User: Which surface does this antibody Fv cover on its target, a DUF5997 family protein from Allokutzneria?

Target: MKSPKSQTMKPSTAAKKLEVYLEATPAEFQEGVVSREELNALQADPPQWLRDLRRDGPFPRQVLALKLGVSISGLARGGITEALTSDQVEEIKAANPDWLRRERSVQVETLKEAARLKQRKAAQDH

Starting binder: VH: EVQLVQSGAEVKKPGESLRISCKGSGYTFKSHHIEWVRQMPGKGLEWMGDINPGNSATTYSPSFQGHVTISADKSISTAYLQWSSLKASDTAMYYCARPNQDMGVSFAYWGQGTLVTVSS VL: DIVMTQTPLSLPVTPGEPASISCKSSQSLLLSAISKNLLTWYLQKPGQSPQLLIYWASNRVSGVPDRFSGSGSGTDFTLKISRVEAEDVGVYYCQNMFTSDQTFGQGTKLEIK

Co-folded model of the target and the binder:
Amino acid sequence: MKSPKSQTMKPSTAAKKLEVYLEATPAEFQEGVVSREELNALQADPPQWLRDLRRDGPFPRQVLALKLGVSISGLARGGITEALTSDQVEEIKAANPDWLRRERSVQVETLKEAARLKQRKAAQDH
Amino acid sequence: EVQLVQSGAEVKKPGESLRISCKGSGYTFKSHHIEWVRQMPGKGLEWMGDINPGNSATTYSPSFQGHVTISADKSISTAYLQWSSLKASDTAMYYCARPNQDMGVSFAYWGQGTLVTVSS
Amino acid sequence: DIVMTQTPLSLPVTPGEPASISCKSSQSLLLSAISKNLLTWYLQKPGQSPQLLIYWASNRVSGVPDRFSGSGSGTDFTLKISRVEAEDVGVYYCQNMFTSDQTFGQGTKLEIK
Repeated sequence: MKSPKSQTMKPSTAAKKLEVYLEATPAEFQEGVVSREELNALQADPPQWLRDLRRDGPFPRQVLALKLGVSISGLARGGITEALTSDQVEEIKAANPDWLRRERSVQVETLKEAARLKQRKAAQDH
Repeated sequence: EVQLVQSGAEVKKPGESLRISCKGSGYTFKSHHIEWVRQMPGKGLEWMGDINPGNSATTYSPSFQGHVTISADKSISTAYLQWSSLKASDTAMYYCARPNQDMGVSFAYWGQGTLVTVSS
Repeated sequence: DIVMTQTPLSLPVTPGEPASISCKSSQSLLLSAISKNLLTWYLQKPGQSPQLLIYWASNRVSGVPDRFSGSGSGTDFTLKISRVEAEDVGVYYCQNMFTSDQTFGQGTKLEIK
């Protein structure tokens, strides 16, 4: 039986799965397709560039949203339109601007509502 | 369309209690803060505080902390500003406002104002 | 508390001439990490509720005429009207949007000479 190594993905998909900002990855990573085997190897034994990106950023939007405790759309409402480094994220958290407080409050309520609907749907399917 | 409609003008005496209201429509009320702003006769705008109607969390200006109570009833899409004991210095126009998060949390929508007059 | 100081408090202007209003904050309103100044401008026309003009110091709200412009950074901000029209009369306010205590300036009353 043939190996699953014929399964490939775009660099953008691989970067998303690695939770890194594609534009900050090495040119070699950006230049082709990524096999499942290559992705698994990167996860199992991260090279220095991957360790640096995960630690220091710049971070992709989904990681920024999680780090700030807001939704992805909440980043845009707060004026965050570009990838940010760890130092910039910590600066925003330390400054604690009022919009961040408001977006965190809304996100908490959104997550509570999603959990409630999930519980109600599970009960209906029973 | 977003609208904020406030309760009518009030004439009160010092020491009386009062609750004024702000009813929101045209949007999901519990998903947006309501702000309260005072304007004393001939004076500027003063931010008093806000409320998240979804969880009833409030933030007060230090100048108004302990002097007023902000509350909301999300089941009827209404926010309240309340005094337990009015003073003559509470004579002012009171506005409610709603921020627009897409515009830097700026107060994009304003009620028509409620004039409160407190005199002996 | 952030103190917001507006100058002048009264501004008589001849129609068609420019106007300039200063707003100074007691501490920086610049969120450096994203290069945004968290400062808002309002106009309260006679007998009306305030209306939003500019957010993030320089962003005009849709429908606000382009003769209005905001500028400045950190602690010093300016609202300019390139050619004052009769409909521009009223009181202009700046507001701190950085801290939870969202303090207004004292207001600048713009009047036609």

Expert: A mostly helical surface between Arg77 and Glu113, mixing charges with nonpolar spots. Binder residues carry H: or L: for heavy or light chain, target residues have no prefix, and numbering runs sequentially along each chain. All structures and binding effects here are predictions, not laboratory measurements. Each design is compared with the parent sequence, the best so far.

User: L:Phe98 rests on Ala95 and shares a backbone hydrogen bond with Asp98. What does glutamine in its place do?

Expert: Predicted binding is far weaker, with no reliable pose. Glutamine could make the same backbone bond, so the ring itself probably matters.

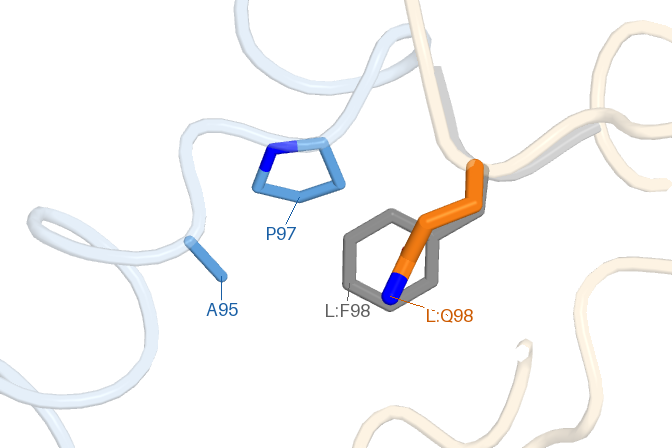
Glutamine in place of L:Phe98 (old side chain gray, new orange), with target Ala95 and Pro97 in blue. These views use one predicted model apiece and draw its polar contacts as dashes; only those that persist from model to model count as bonds in the text.

User: And aspartate in place of L:Phe98, lysine in place of H:Ser31 and isoleucine in place of L:Thr99? The last two positions graze Val106 and Asp98, respectively.

Expert: This ranks far worse and finds no convincing pose. Losing the ring is a likely cause, though three swaps share the result.

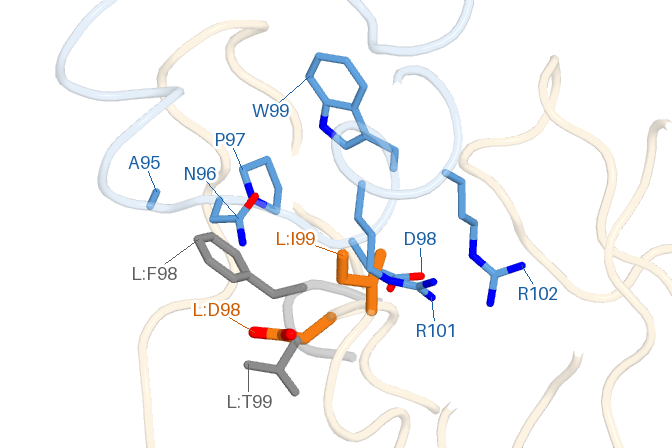
Aspartate at L:98 and isoleucine at L:99, overlaid on the parent pose near Ala95, Pro97 and Asp98.

User: What about just isoleucine in place of L:Phe98, against Ala95?

Expert: It comes out far behind in the prediction, its placement uncertain. Hydrophobicity alone seems insufficient; a flat ring may be what seats this loop.

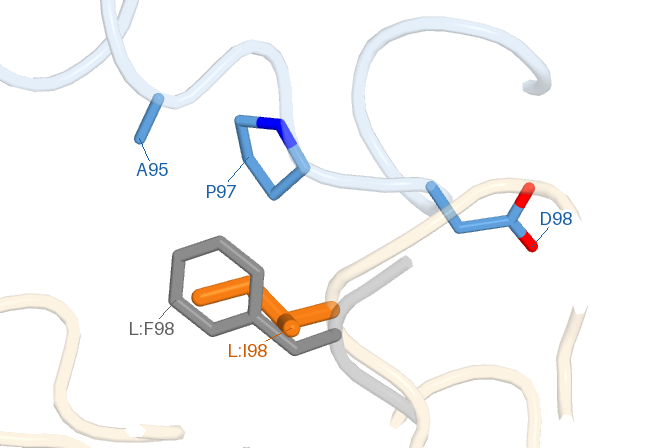
Isoleucine at L:98, with Ala95, Pro97 and Asp98.

User: H:Asn55 touches Glu109, and H:Val105 touches Trp99 and Arg102. How do serine in place of H:Asn55 and tyrosine in place of H:Val105 fare?

Expert: The design ranks better and becomes the parent sequence. Serine retains Glu109, while tyrosine keeps valine's partners, reaches Arg77 and Glu103, and hydrogen-bonds to the latter. Broader coverage plausibly helps, but neither swap is tested alone.

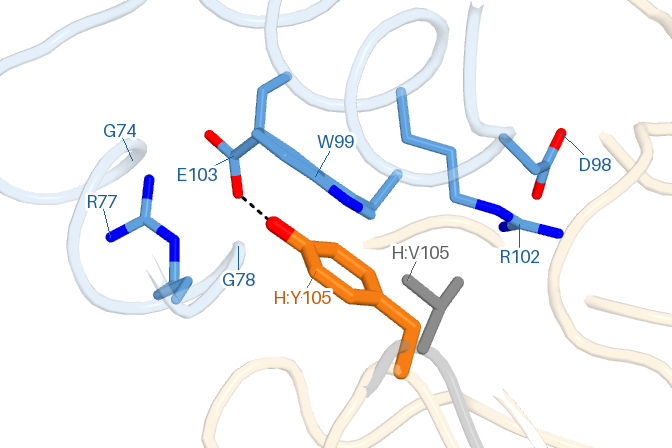
Tyrosine at H:105, with Arg77, Trp99, Arg102 and Glu103.

User: What about phenylalanine in place of H:His33, which lies against Arg102?

Expert: Predicted binding is stronger, so this carries forward. The partner remains Arg102, though H:Tyr105 loses Arg77. A less polar ring may suit arginine's flat, positive group better.

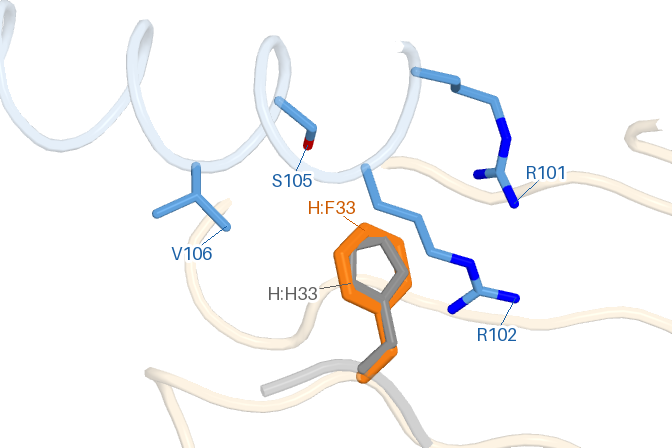
Phenylalanine at H:33, with Arg102, Ser105 and Val106.

User: H:Asn52 hydrogen-bonds to Ser105. What happens with serine in its place?

Expert: The ranking holds about level, and the parent stays. Serine only brushes Ser105, suggesting that the bond contributes little.

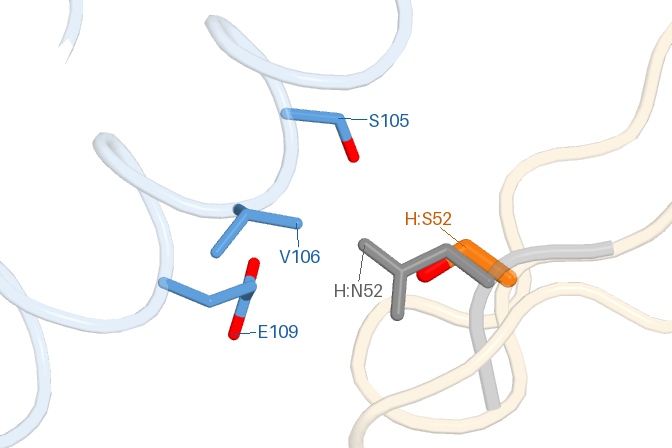
Serine at H:52, with Ser105, Val106 and Glu109.

User: Consider tryptophan in place of H:Phe33, lysine in place of H:Tyr105 and leucine in place of L:Phe98. The old rings meet, in order, Arg102; Trp99, Arg102 and Glu103; and Ala95, Pro97 and the Asp98 backbone.

Expert: The design ranks far worse, without a dependable pose. Lysine may repel Arg102, but losing L:Phe98 could be enough.

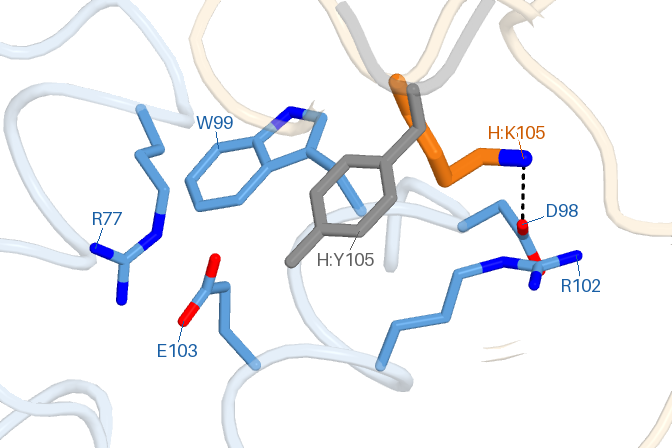
Lysine at H:105, with Trp99, Arg102 and Glu103.

User: H:Ser55 touches Glu109, while L:Leu31 nestles among Ile92, Pro97 and Trp99. What about methionine in place of H:Ser55 and aspartate in place of L:Leu31?

Expert: Predicted binding is much weaker, and no clear pose emerges. Burying a charge in that nonpolar patch is the likelier problem, although methionine may contribute.

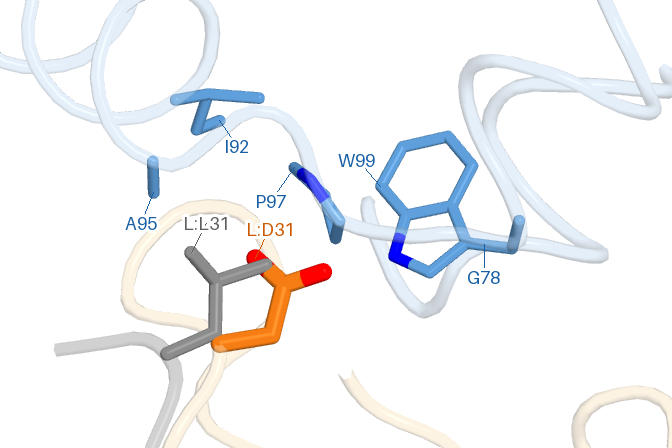
Aspartate at L:31, overlaid on the parent pose near Ile92, Pro97 and Trp99.

User: How about leucine in place of H:Asn52, alanine in place of H:Gly54 and proline in place of H:Gln101? The originals respectively bond to Ser105, skim Glu109 and touch Arg77.

Expert: This comes out ahead in the prediction and is the new parent sequence. Leucine covers Ser105 and Val106, alanine meets Glu109, and proline only grazes Arg77 and Glu103. L:Ile34 loses Ile80. Closer packing along the helix may explain the gain, though the credit cannot be divided.

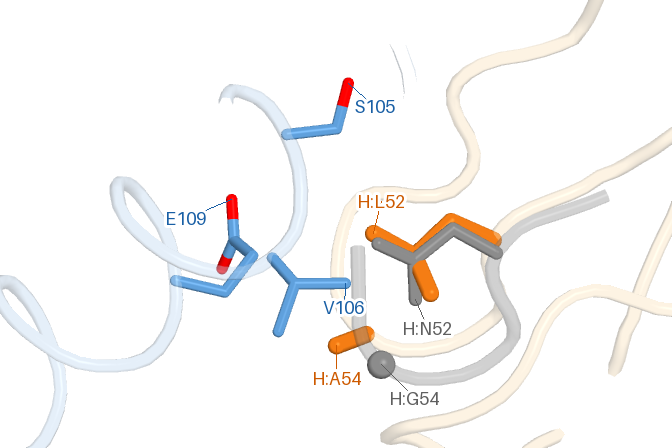
Leucine at H:52 and alanine at H:54, with Ser105, Val106 and Glu109.

User: And lysine in place of L:Ser32, which just reaches Glu91?

Expert: Predicted binding is essentially unchanged, so serine stays. The new hydrogen bond to Glu91 involves backbone, and no salt bridge appears, perhaps explaining why the charge adds little.

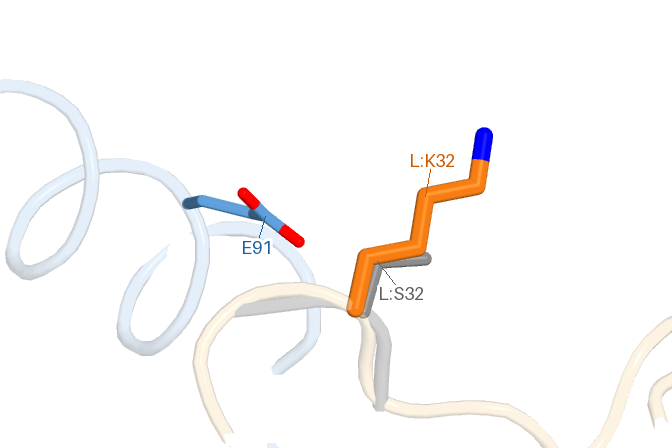
Lysine at L:32, with Glu91.

User: H:Glu35 forms a salt bridge with Arg102, L:Ile34 rests on Gly79, and L:Thr99 skims Asp98. What of aspartate in place of both H:Glu35 and L:Ile34, with arginine in place of L:Thr99?

Expert: It ranks far worse, with no trustworthy pose. The shorter acid may struggle to reach Arg102, or a charge may sit poorly against Gly79; the causes are inseparable.

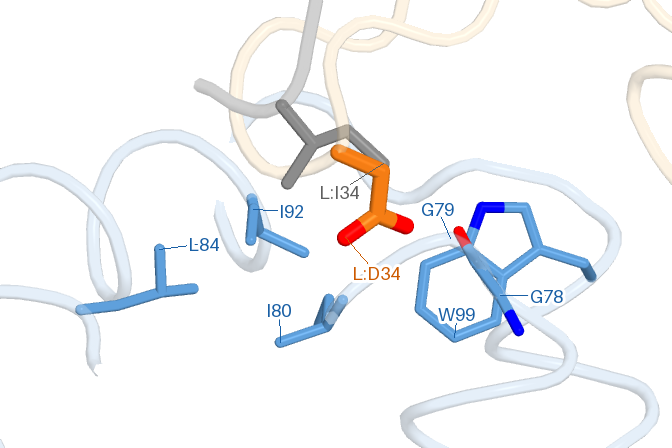
Aspartate at L:34, overlaid on the parent pose near Gly79, Ile80 and Leu84.

User: H:Tyr105 hydrogen-bonds to Glu103, and L:Trp56 lies on Gly79. What about phenylalanine in place of H:Tyr105 and threonine in place of L:Trp56?

Expert: It ranks about the same, and the parent stands. Phenylalanine still covers Trp99, Arg102 and Glu103 without the bond, while threonine makes no lasting contact. Both the hydroxyl and the tryptophan look dispensable.

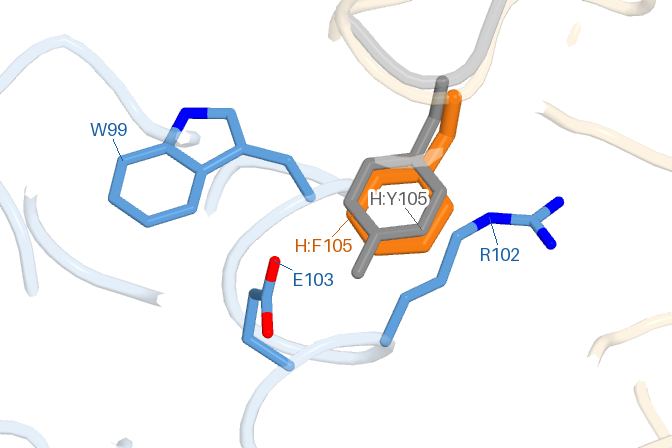
Phenylalanine at H:105, with Trp99, Arg102 and Glu103.

User: Take tyrosine in place of H:Leu52, glutamate in place of H:Tyr105 and arginine in place of L:Ser100. Leucine covers Ser105 and Val106, the old tyrosine bonds to Glu103, and serine brushes Asp98 and Arg101.

Expert: The design comes out behind in the prediction. The new tyrosine extends to Glu109, which H:Ala54 loses. Glutamate sits near Glu103 and arginine against Arg101, so like charges probably cost it.

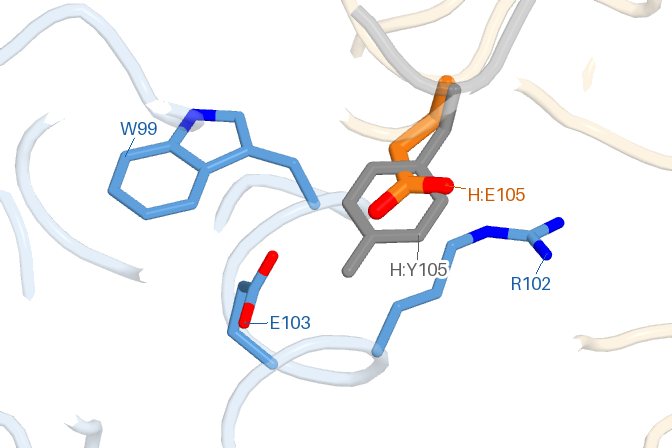
Glutamate at H:105, with Trp99, Arg102 and Glu103.

User: What about arginine in place of L:Ser100 alongside valine in place of H:Phe33 and tryptophan in place of H:Tyr105? Both old rings touch Arg102.

Expert: Predicted binding is weaker. Valine hardly reaches Arg102, arginine again crowds Arg101, and tryptophan keeps tyrosine's packing without its hydrogen bond. L:Gln102 also loses its bond to Asp98. Repulsion and thinner cover over Arg102 are plausible causes.

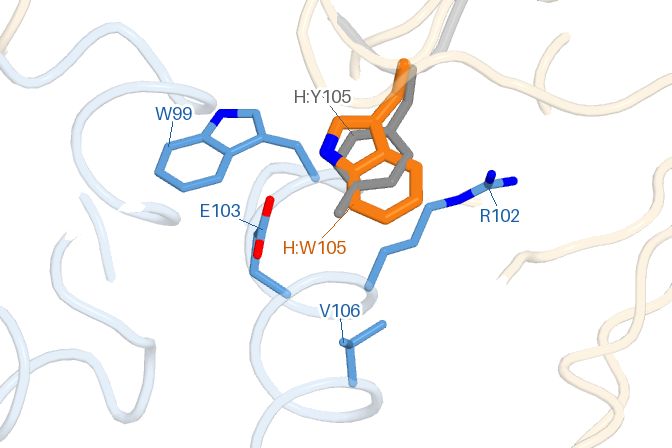
Tryptophan at H:105, with Trp99, Arg102 and Glu103.

User: L:Gln102 hydrogen-bonds to Asp98 and Arg102. How does leucine in its place fare, with lysine in place of L:Ser32 beside Glu91?

Expert: The prediction is about even, leaving the parent unchanged. Leucine rests on Asp98, and lysine repeats its backbone bond to Glu91. Since lysine alone changes little, glutamine's bonds appear optional.

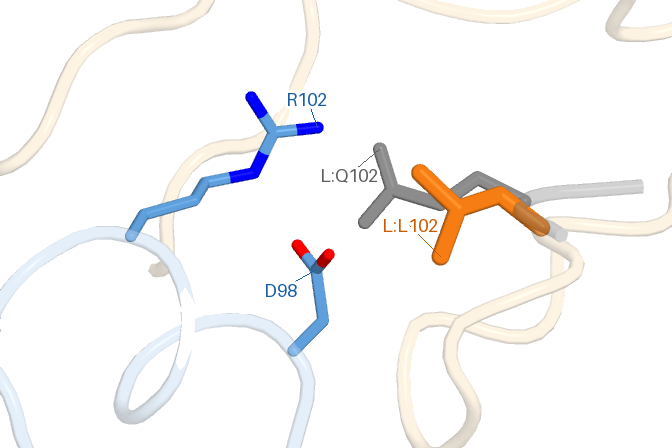
Leucine at L:102, with Asp98 and Arg102.

User: And valine in place of H:Leu52, tryptophan in place of H:Pro101 and threonine in place of L:Phe98? The originals respectively cover Ser105 and Val106, graze Arg77 and Glu103, and rest on Ala95 and Pro97.

Expert: This ranks far worse. Tryptophan meets Arg77, but valine only skims Ser105, and threonine loses the firm packing and the Asp98 backbone bond. That fits the ring anchoring its loop, though the other swaps may contribute.

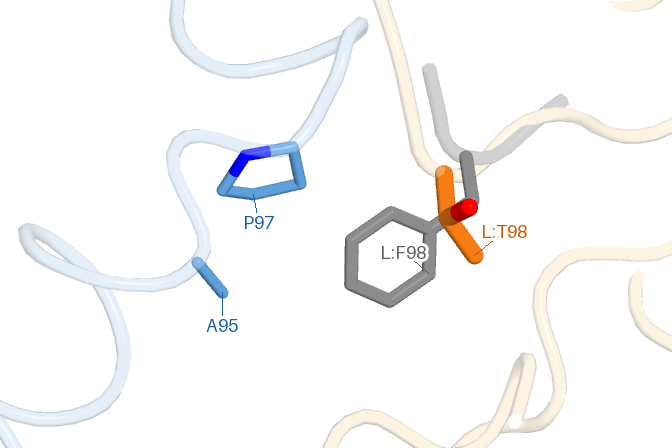
Threonine at L:98, with Ala95 and Pro97.

User: Which design ranks best overall?

Expert: The one carrying H:Phe33, H:Leu52, H:Ala54, H:Ser55, H:Pro101 and H:Tyr105, with the light chain unchanged. It ranks far better than the start, and its predicted interface is confident.

Best design: VH: EVQLVQSGAEVKKPGESLRISCKGSGYTFKSHFIEWVRQMPGKGLEWMGDILPASSATTYSPSFQGHVTISADKSISTAYLQWSSLKASDTAMYYCARPNPDMGYSFAYWGQGTLVTVSS VL: DIVMTQTPLSLPVTPGEPASISCKSSQSLLLSAISKNLLTWYLQKPGQSPQLLIYWASNRVSGVPDRFSGSGSGTDFTLKISRVEAEDVGVYYCQNMFTSDQTFGQGTKLEIK

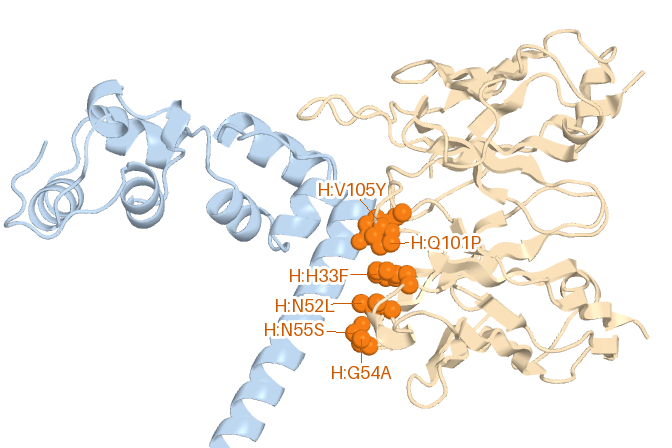
The whole complex, with the target pale blue, the binder pale orange and changed side chains as orange spheres.

User: What does this target want from a binder?

Expert: The predictions favor surrounding Arg102 with phenylalanine at H:33 and tyrosine or phenylalanine at H:105, while keeping the salt bridges from H:Glu35 to Arg102 and from H:Asp50 to Arg101 and Arg102, though neither acid is tested alone. They most clearly favor L:Phe98 against Ala95 and Pro97, since every design replacing it ranks far worse. Nonpolar side chains seem to suit L:31 by Trp99, L:34 by Gly79 and H:52 by Val106, with small residues at H:54 and H:55 beside Glu109. On evidence from combined swaps, they disfavor acids at L:31 and L:34, either charge at H:105, and arginine at L:100 beside Arg101.